Engineer: The target is an Smr domain-containing protein from unclassified Gammaproteobacteria, or possibly one domain of it. The site is mostly helical, with a short stretch of loop, and the binder is an antibody Fv.

Target sequence: MTNLKLDLHGFRHHEVPLKVENFLYLNQENMPILIICGNSQKMINIVKDVLEGIDCTFEIGSGINYGCIIVRKI

Starting Fv: VH: EVQLVQSGAEVKKPGESLKISCKGSGYTFTSYSIGWVRQMPGKGLEWMGIIVPYTSQTRYSPSFQGQVTISADKSISTAYLQWSSLKASDTAMYYCARANRRSLFGVRFEYWGQGTLVTVSS VL: QSVLTQPPSVSGAPGQRVTISCTGSSSNIGASNDVHWYQQLPGTAPKLLIYGNNKRPSGVPDRFSGSKSGTSASLAITGLQSEDEADYYCQSVDLSSFSNVFGGGTKLTVL

In silico complex, binder last:
Amino acid sequence: MTNLKLDLHGFRHHEVPLKVENFLYLNQENMPILIICGNSQKMINIVKDVLEGIDCTFEIGSGINYGCIIVRKI
Amino acid sequence: EVQLVQSGAEVKKPGESLKISCKGSGYTFTSYSIGWVRQMPGKGLEWMGIIVPYTSQTRYSPSFQGQVTISADKSISTAYLQWSSLKASDTAMYYCARANRRSLFGVRFEYWGQGTLVTVSS
Amino acid sequence: QSVLTQPPSVSGAPGQRVTISCTGSSSNIGASNDVHWYQQLPGTAPKLLIYGNNKRPSGVPDRFSGSKSGTSASLAITGLQSEDEADYYCQSVDLSSFSNVFGGGTKLTVL
Repeated sequence: MTNLKLDLHGFRHHEVPLKVENFLYLNQENMPILIICGNSQKMINIVKDVLEGIDCTFEIGSGINYGCIIVRKI
Repeated sequence: EVQLVQSGAEVKKPGESLKISCKGSGYTFTSYSIGWVRQMPGKGLEWMGIIVPYTSQTRYSPSFQGQVTISADKSISTAYLQWSSLKASDTAMYYCARANRRSLFGVRFEYWGQGTLVTVSS
Repeated sequence: QSVLTQPPSVSGAPGQRVTISCTGSSSNIGASNDVHWYQQLPGTAPKLLIYGNNKRPSGVPDRFSGSKSGTSASLAITGLQSEDEADYYCQSVDLSSFSNVFGGGTKLTVL
């Protein structure tokens, strides 16, 4: 099974909450979903805040997976 | 203890503006989204839109996009529904409702205000 | 017209069982979206009755139950009582419009 990815490179920070929420609900039957935030701690924090607000299950990547967040369940 | 208290009934004429309010208490206001629901006389419930007060992000039903403005002032724990130019067809009961979480989508409405009756007639 | 279709009315005698259907499509209930139910007693605001398809909030009697299958959901009320006379609404998410949507509502009459 191919993991679905949402690549946030090039999106403005204010656009991200809606993009993330829409993508997760459109693809909730195809978890896990990978969100690619890039090397921006600000973007990672924005996505983390969204995921905490909708109370989903997620893991923040570290090391070689820095800048990635895995969403497992809504 | 969770309460949503709405502003009082309104009688208006077509073309007038209106802003009605919904004040939340008994919980952390910024932790939950507030939705707005219309009920026309003798009709069912219609979701109008929702706001996350923490970010001020909104989502509107397609039927209400561009017809109303949803806003919030988190410093006073209050959400608003606003029309720039009322029509007679806006006559309805309007409810605010607190979602189970702070998201724009995929929520249930756990607590409801008492409603604000808006009457628009010439 | 609501994207979630409910019968306009249902009726039952005291003590009997009634069901209220909520028929959607692949873009809403059929997309694995939860269904919630609300009771609106005459002259009052709606009240959450069932959430997450089949869960009851505190204070809701166990004679109210919910289920979901395919593109449809159902609310069942057993041991029907006169105070159950109300309007009932299903609610879910519609992914084609990115909206929280309510069904058209069902008036329950207790005979």

Analyst: All structures and effects here are plausible but unverified predictions from a structural model. Numbering is sequential along each chain, not by an antibody scheme.

Engineer: How does predicted binding shift, if at all, with lysine in place of heavy-chain Arg101?

Analyst: This CDR-H3 arginine hydrogen-bonds to target Tyr25 and rests against Ile54. Predicted binding shifts upward, and the mutant becomes the template, the design we build on. Lysine keeps both contacts and adds a hydrogen bond to the target's Ile54 backbone, perhaps because its smaller tip fits there more easily.

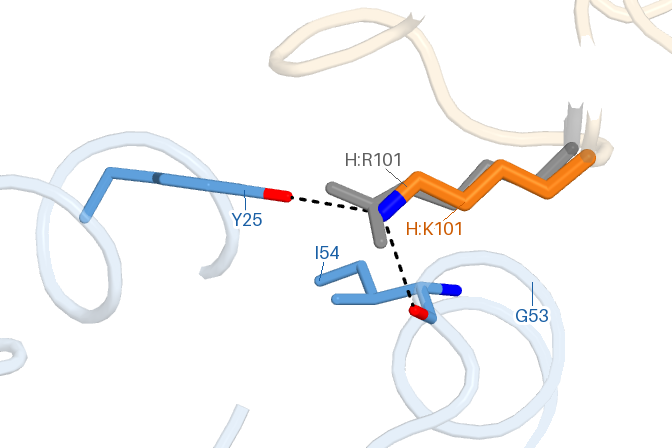
Lysine (orange) in place of heavy-chain Arg101 (gray), with target Tyr25, Gly53 and Ile54 (blue). These views use one predicted model apiece and draw its polar contacts as dashes; a bond that most other predictions lack is treated as absent in the text.

Engineer: Should I worry about arginine in place of heavy-chain Phe105, with tyrosine in place of light-chain Ser32?

Analyst: The phenylalanine, in CDR-H3, contacts target Glu21 and Tyr25; the CDR-L1 serine hydrogen-bonds to target Glu29. Yes, binding is predicted to worsen. Arginine forms a salt bridge with Glu21 but leaves Tyr25, the new tyrosine misses Glu29, and the antibody shifts position. The new contacts apparently don't repay those lost.

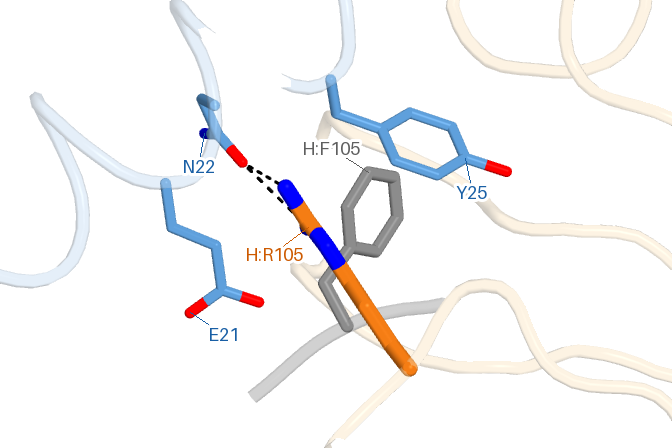
Arginine in place of heavy-chain Phe105, with target Glu21, Asn22 and Tyr25.

Engineer: Put asparagine in place of heavy-chain Val52 and tyrosine in place of heavy-chain Gln57. Which is predicted to bind more tightly, mutant or template?

Analyst: Both positions lie in CDR-H2, where the valine makes no lasting contact and the glutamine touches target Pro17. The mutant is predicted to bind far more tightly and becomes the template. Tyrosine lies against target His14 and Pro17, and heavy-chain Ser103 gains a backbone hydrogen bond to target Gly53. The ring's broader surface may explain this, though asparagine, also without lasting contact, could help indirectly.

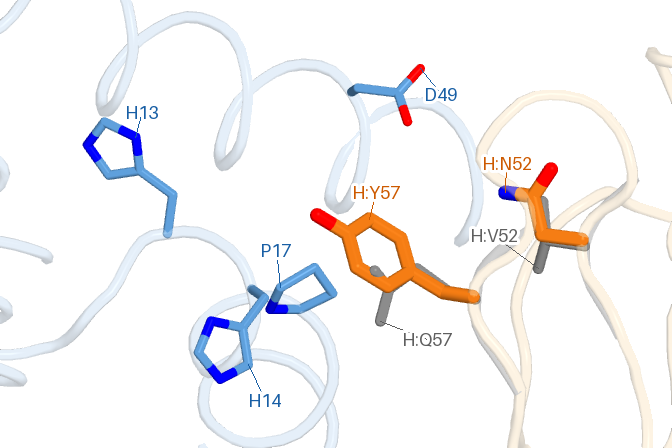
Tyrosine and asparagine in place of heavy-chain Gln57 and Val52, with target His13, His14, Pro17 and Asp49.

Engineer: With leucine in place of heavy-chain Arg59 and arginine in place of heavy-chain Leu104, does computed binding match, exceed or fall short of the template's?

Analyst: The original arginine pairs with target Glu21, hydrogen-bonds to Asn22 and touches Leu18; the leucine's backbone also bonds to Glu21. Predicted binding falls far short. No reliable bound arrangement emerges, so blaming the missing salt bridge is only a guess.

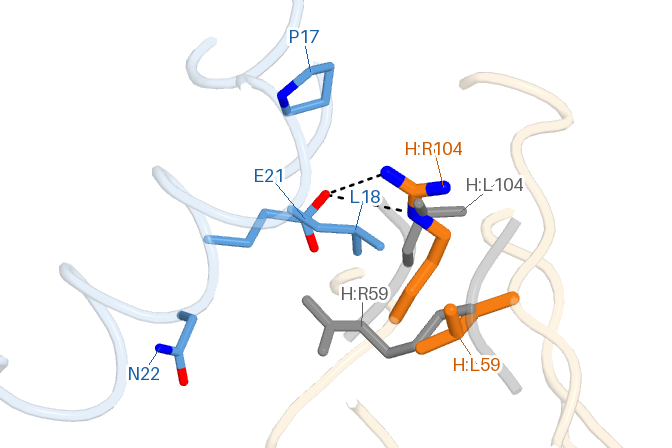
Arginine and leucine in place of heavy-chain Leu104 and Arg59, with target Pro17, Leu18, Glu21 and Asn22.

Engineer: Would the antibody be expected to hold more firmly with isoleucine in place of heavy-chain Thr58 and serine in place of light-chain Phe98?

Analyst: The threonine grazes target Leu18, while the CDR-L3 phenylalanine covers target Asn22 and Leu26. No, the modelled hold is far weaker, with no dependable placement. Serine may be too small and polar to replace the ring, but either mutation could be responsible.

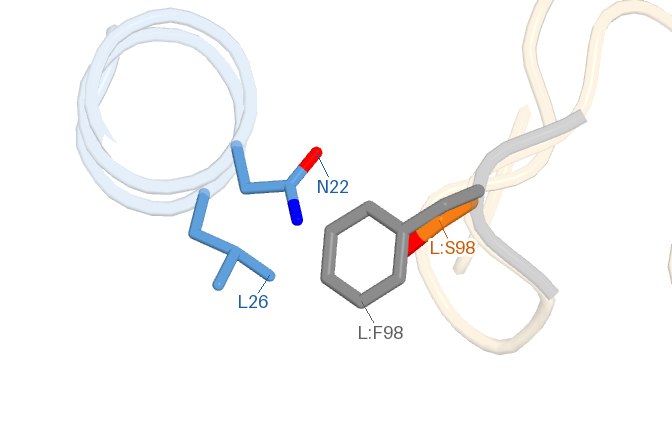
Serine in place of light-chain Phe98, overlaid on the template's pose, with target Asn22 and Leu26.

Engineer: How does modelled binding shift with glutamine in place of heavy-chain Tyr57 and arginine in place of heavy-chain Lys101?

Analyst: The tyrosine meets target His14 and Pro17, and the lysine bonds to target Ile54's backbone. Predicted binding shifts sharply downward. The His14 packing and Ile54 hydrogen bond vanish, as does heavy-chain Ser103's bond to target Gly53. This mutant differs from the start only by heavy-chain Asn52, so that residue alone seems unable to supply the earlier gains.

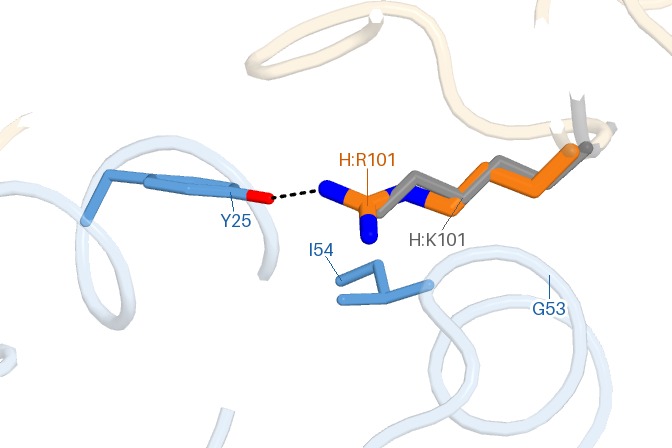
Arginine in place of heavy-chain Lys101, with target Tyr25, Gly53 and Ile54.

Engineer: Should I worry about tyrosine in place of heavy-chain Phe105 and arginine in place of light-chain Leu95?

Analyst: Both original residues rest on target Tyr25, and the leucine also on Leu26. Yes, binding is predicted to worsen greatly. The new tyrosine hydrogen-bonds to target Asn22 and the arginine pairs with Glu29, but the leucine's packing is gone and heavy-chain Arg59 loses its salt bridge. Polar contacts may be a poor trade for covering this hydrophobic patch.

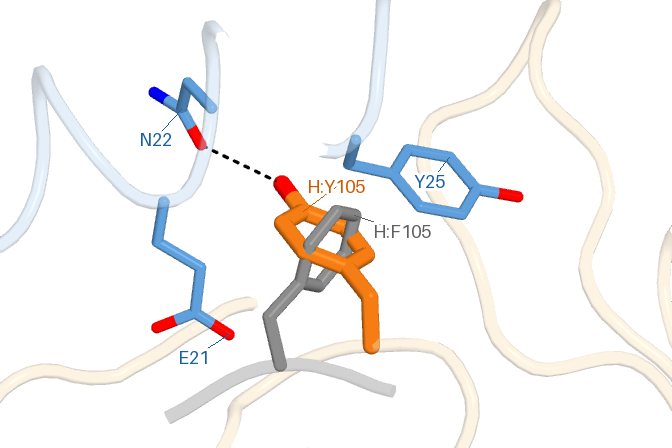
Tyrosine in place of heavy-chain Phe105, with target Glu21, Asn22 and Tyr25.

Engineer: Which is expected to bind more tightly, the template or a mutant with asparagine in place of heavy-chain Ser103?

Analyst: The serine bonds backbone to backbone with target Gly53 and touches Ile54. The template is predicted to bind more tightly. Asparagine touches both but loses the hydrogen bond, suggesting that a small side chain lets the backbones align.

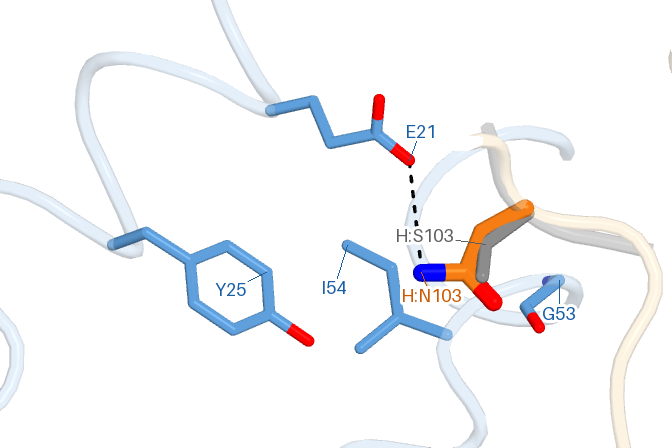
Asparagine in place of heavy-chain Ser103, with target Glu21, Tyr25, Gly53 and Ile54.

Engineer: With proline in place of heavy-chain Tyr57 and serine in place of heavy-chain Phe105, does predicted binding match, exceed or fall short?

Analyst: The tyrosine covers target His14 and Pro17, the phenylalanine target Tyr25. Computed binding falls short. Proline keeps only Pro17, while serine still touches Tyr25 and makes backbone hydrogen bonds to it and Glu21. Losing His14 may contribute, though the two mutations can't be separated.

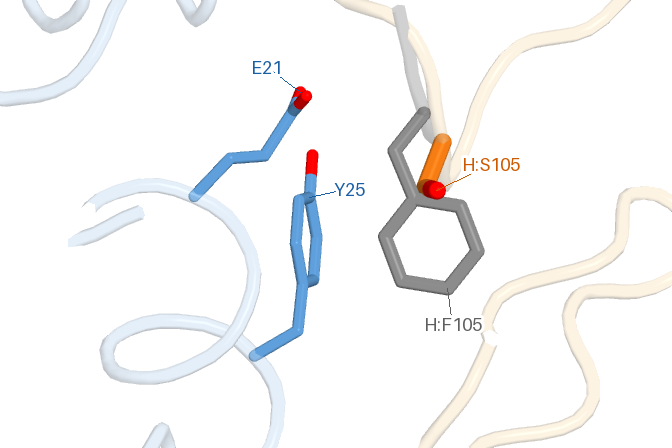
Serine in place of heavy-chain Phe105, with target Glu21 and Tyr25.

Engineer: Would the modelled hold be firmer with serine in place of heavy-chain Thr58 and tryptophan in place of heavy-chain Phe105?

Analyst: The threonine brushes target Leu18, and the phenylalanine sits against Tyr25. No, the expected hold is much weaker, and the antibody finds no convincing position. Tryptophan may be too bulky, or the threonine may support its loop; there are no trustworthy contacts to decide.

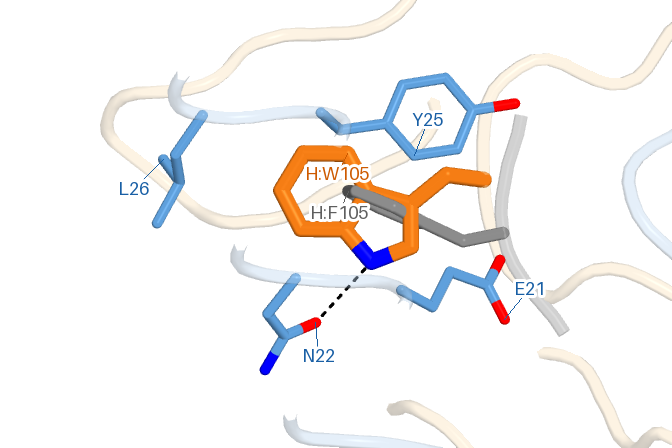
Tryptophan in place of heavy-chain Phe105, with target Glu21, Asn22, Tyr25 and Leu26.

Engineer: Does computed binding shift with tryptophan in place of heavy-chain Tyr57 and leucine in place of light-chain Phe98?

Analyst: The tyrosine contacts target His14 and Pro17, the phenylalanine target Asn22 and Leu26. Predicted binding shifts downward. Leucine keeps both partners. Tryptophan keeps Pro17 but trades His14 for target Ile46, Asp49 and Val50, and heavy-chain Lys101 loses its packing against target Ile54. Where a ring sits may matter more than how much it touches.

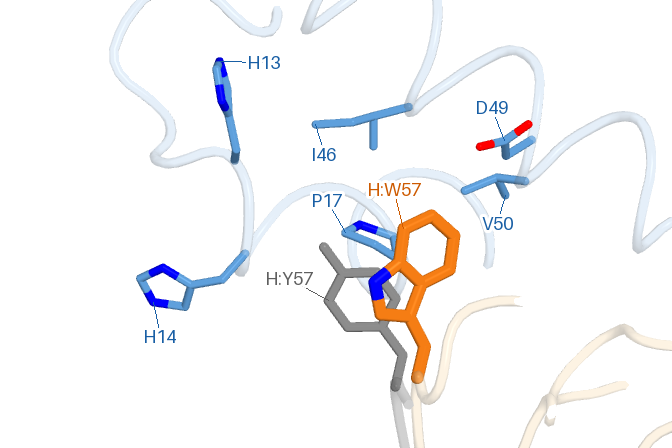
Tryptophan in place of heavy-chain Tyr57, with target His14, Pro17, Ile46, Asp49 and Val50.

Engineer: Is valine in place of heavy-chain Lys101, with lysine in place of light-chain Ala31, any cause for concern?

Analyst: The original lysine touches target Ile54 and bonds to its backbone; the alanine's backbone bonds to target Gln28. Yes, predicted binding is far worse. The Gln28 bond survives, but valine only skims target Gly53 and Asp55. Being short and nonpolar, it cannot supply lysine's hydrogen bond, which probably contributes.

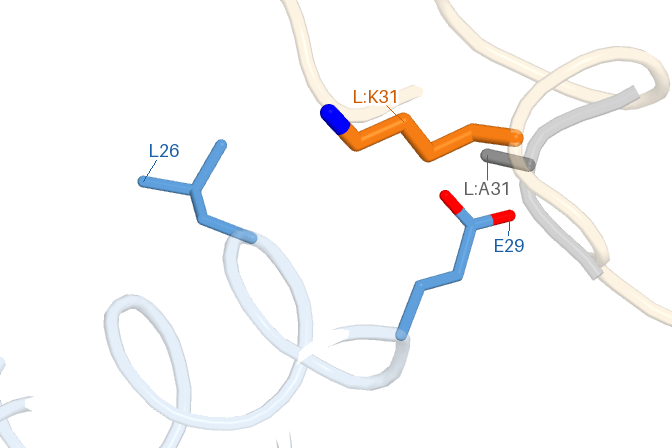
Lysine in place of light-chain Ala31, with target Leu26 and Glu29.

Engineer: Take tyrosine in place of heavy-chain Arg102 and lysine in place of light-chain Leu95. Is the mutant or the template predicted to bind more tightly?

Analyst: The arginine forms a salt bridge with target Glu52 and touches Gly53; the leucine covers target Tyr25 and Leu26. The template has far stronger predicted binding. The mutant's placement is uncertain, so I can only infer that removing a charge partner and a hydrophobic contact together is costly.

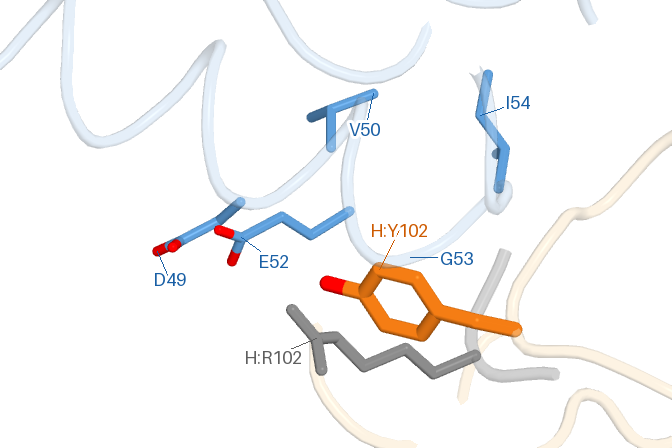
Tyrosine in place of heavy-chain Arg102, with target Asp49, Glu52, Gly53 and Ile54.

Engineer: With leucine in place of heavy-chain Phe105 and glycine in place of light-chain Ala31, does modelled binding match, exceed or fall short?

Analyst: The phenylalanine rests on target Tyr25, and the alanine's backbone bonds to target Gln28. Predicted binding exceeds the template's, so both mutations carry forward. Leucine fits against target Glu21 and Tyr25, with a backbone hydrogen bond to Tyr25. Glycine loses the Gln28 bond, while light-chain Ser32 moves its packing from target Glu29 to Gln28. Leucine may suit the helix better, though glycine's flexibility could also help.

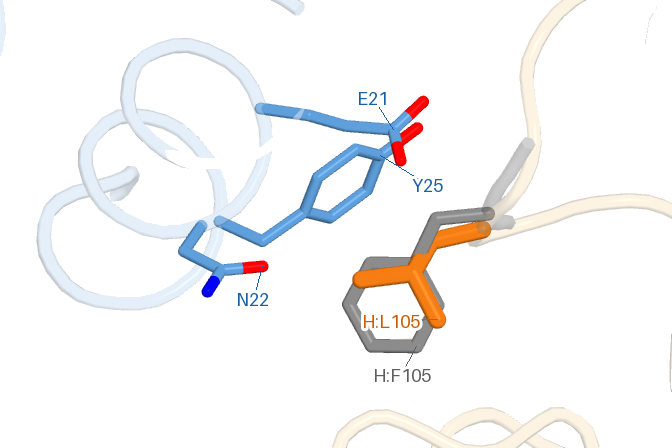
Leucine in place of heavy-chain Phe105, with target Glu21, Asn22 and Tyr25.

Engineer: Would phenylalanine in place of heavy-chain Gly106 and asparagine in place of light-chain Asp34 be expected to give a firmer hold?

Analyst: The glycine just reaches target Tyr25, and the aspartate has no consistent contact. No, the modelled hold is far weaker. Phenylalanine meets Tyr25 and asparagine stays unengaged, but heavy-chain Arg59 loses its salt bridge and heavy-chain Lys101 leaves target Ile54. The added bulk may displace CDR-H3.

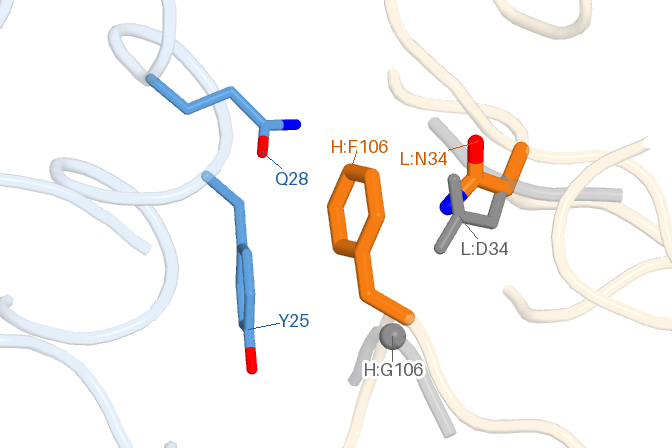
Phenylalanine in place of heavy-chain Gly106 and asparagine in place of light-chain Asp34, with target Tyr25 and Gln28.

Engineer: How does computed binding shift with phenylalanine in place of heavy-chain Gly106 and glycine in place of light-chain Ser32?

Analyst: The original glycine grazes target Tyr25; the serine touches target Gln28 and hydrogen-bonds to Glu29. Predicted binding drops steeply, with no reliable arrangement to inspect. Both mutants carrying this phenylalanine fare badly, which casts suspicion on it, although neither isolates it.

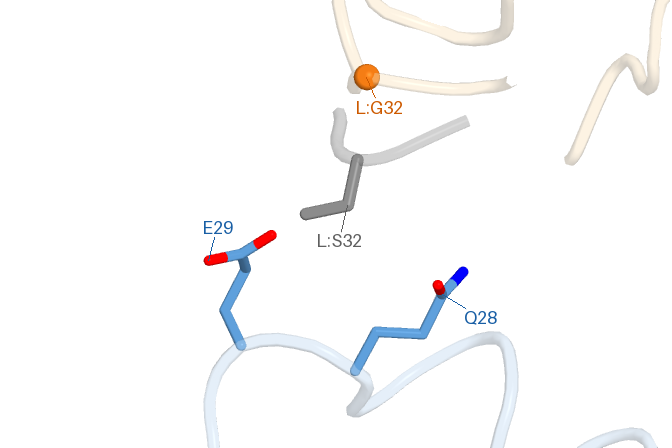
Glycine in place of light-chain Ser32, with target Gln28 and Glu29.

Engineer: Should I worry about valine in place of light-chain Asn53?

Analyst: This CDR-L2 asparagine makes no sustained target contact. No, predicted binding is about the same, and the template stays. Valine doesn't engage either, presumably because it is too far away.

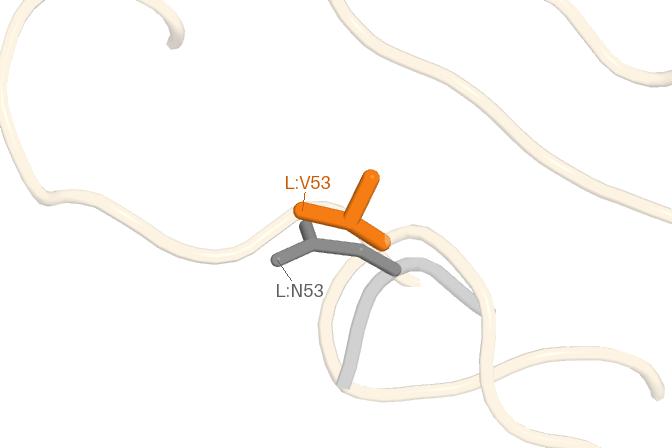
Valine in place of light-chain Asn53, with no target residue near enough to draw.

Engineer: Which design is best overall?

Analyst: The one with heavy-chain Asn52, Tyr57, Lys101 and Leu105, plus light-chain Gly31. It is predicted to bind far better than the start, with a confidently modelled interface.

Final Fv: VH: EVQLVQSGAEVKKPGESLKISCKGSGYTFTSYSIGWVRQMPGKGLEWMGIINPYTSYTRYSPSFQGQVTISADKSISTAYLQWSSLKASDTAMYYCARANKRSLLGVRFEYWGQGTLVTVSS VL: QSVLTQPPSVSGAPGQRVTISCTGSSSNIGGSNDVHWYQQLPGTAPKLLIYGNNKRPSGVPDRFSGSKSGTSASLAITGLQSEDEADYYCQSVDLSSFSNVFGGGTKLTVL

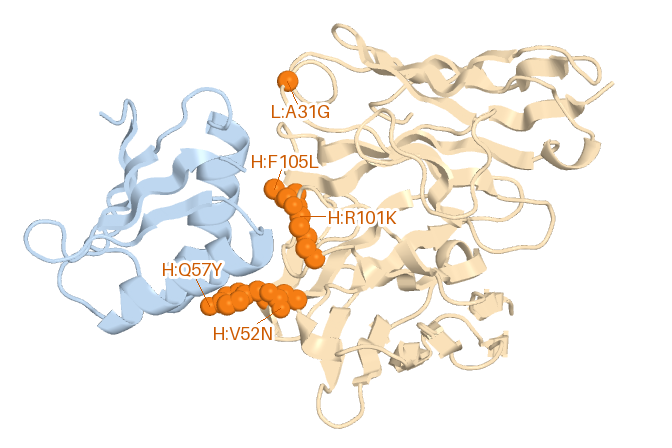
The final complex, target pale blue and binder pale orange, with side chains that differ from the start as orange spheres.

Engineer: What does this target want from a binder?

Analyst: The predictions favor positive charges facing its acidic residues: heavy-chain Arg59 at target Glu21, and heavy-chain Arg102 at target Asp49 and Glu52. They favor heavy-chain Lys101 and a small heavy-chain Ser103 for hydrogen bonds to the target backbone at Ile54 and Gly53, and heavy-chain Tyr57 across target His14 and Pro17. The target's Tyr25 and Leu26 patch suits hydrophobic partners, namely heavy-chain Leu105 and light-chain Leu95 and Phe98, while polar light-chain Ser32 and Asn33 meet target Glu29 and Gln28.

They disfavor charged replacements on that hydrophobic patch, extra bulk at heavy-chain positions 103, 105 and 106, and new contacts that displace established ones. Among the interface positions, only heavy-chain 101 and 103 have evidence from single mutations, so the other preferences are less certain.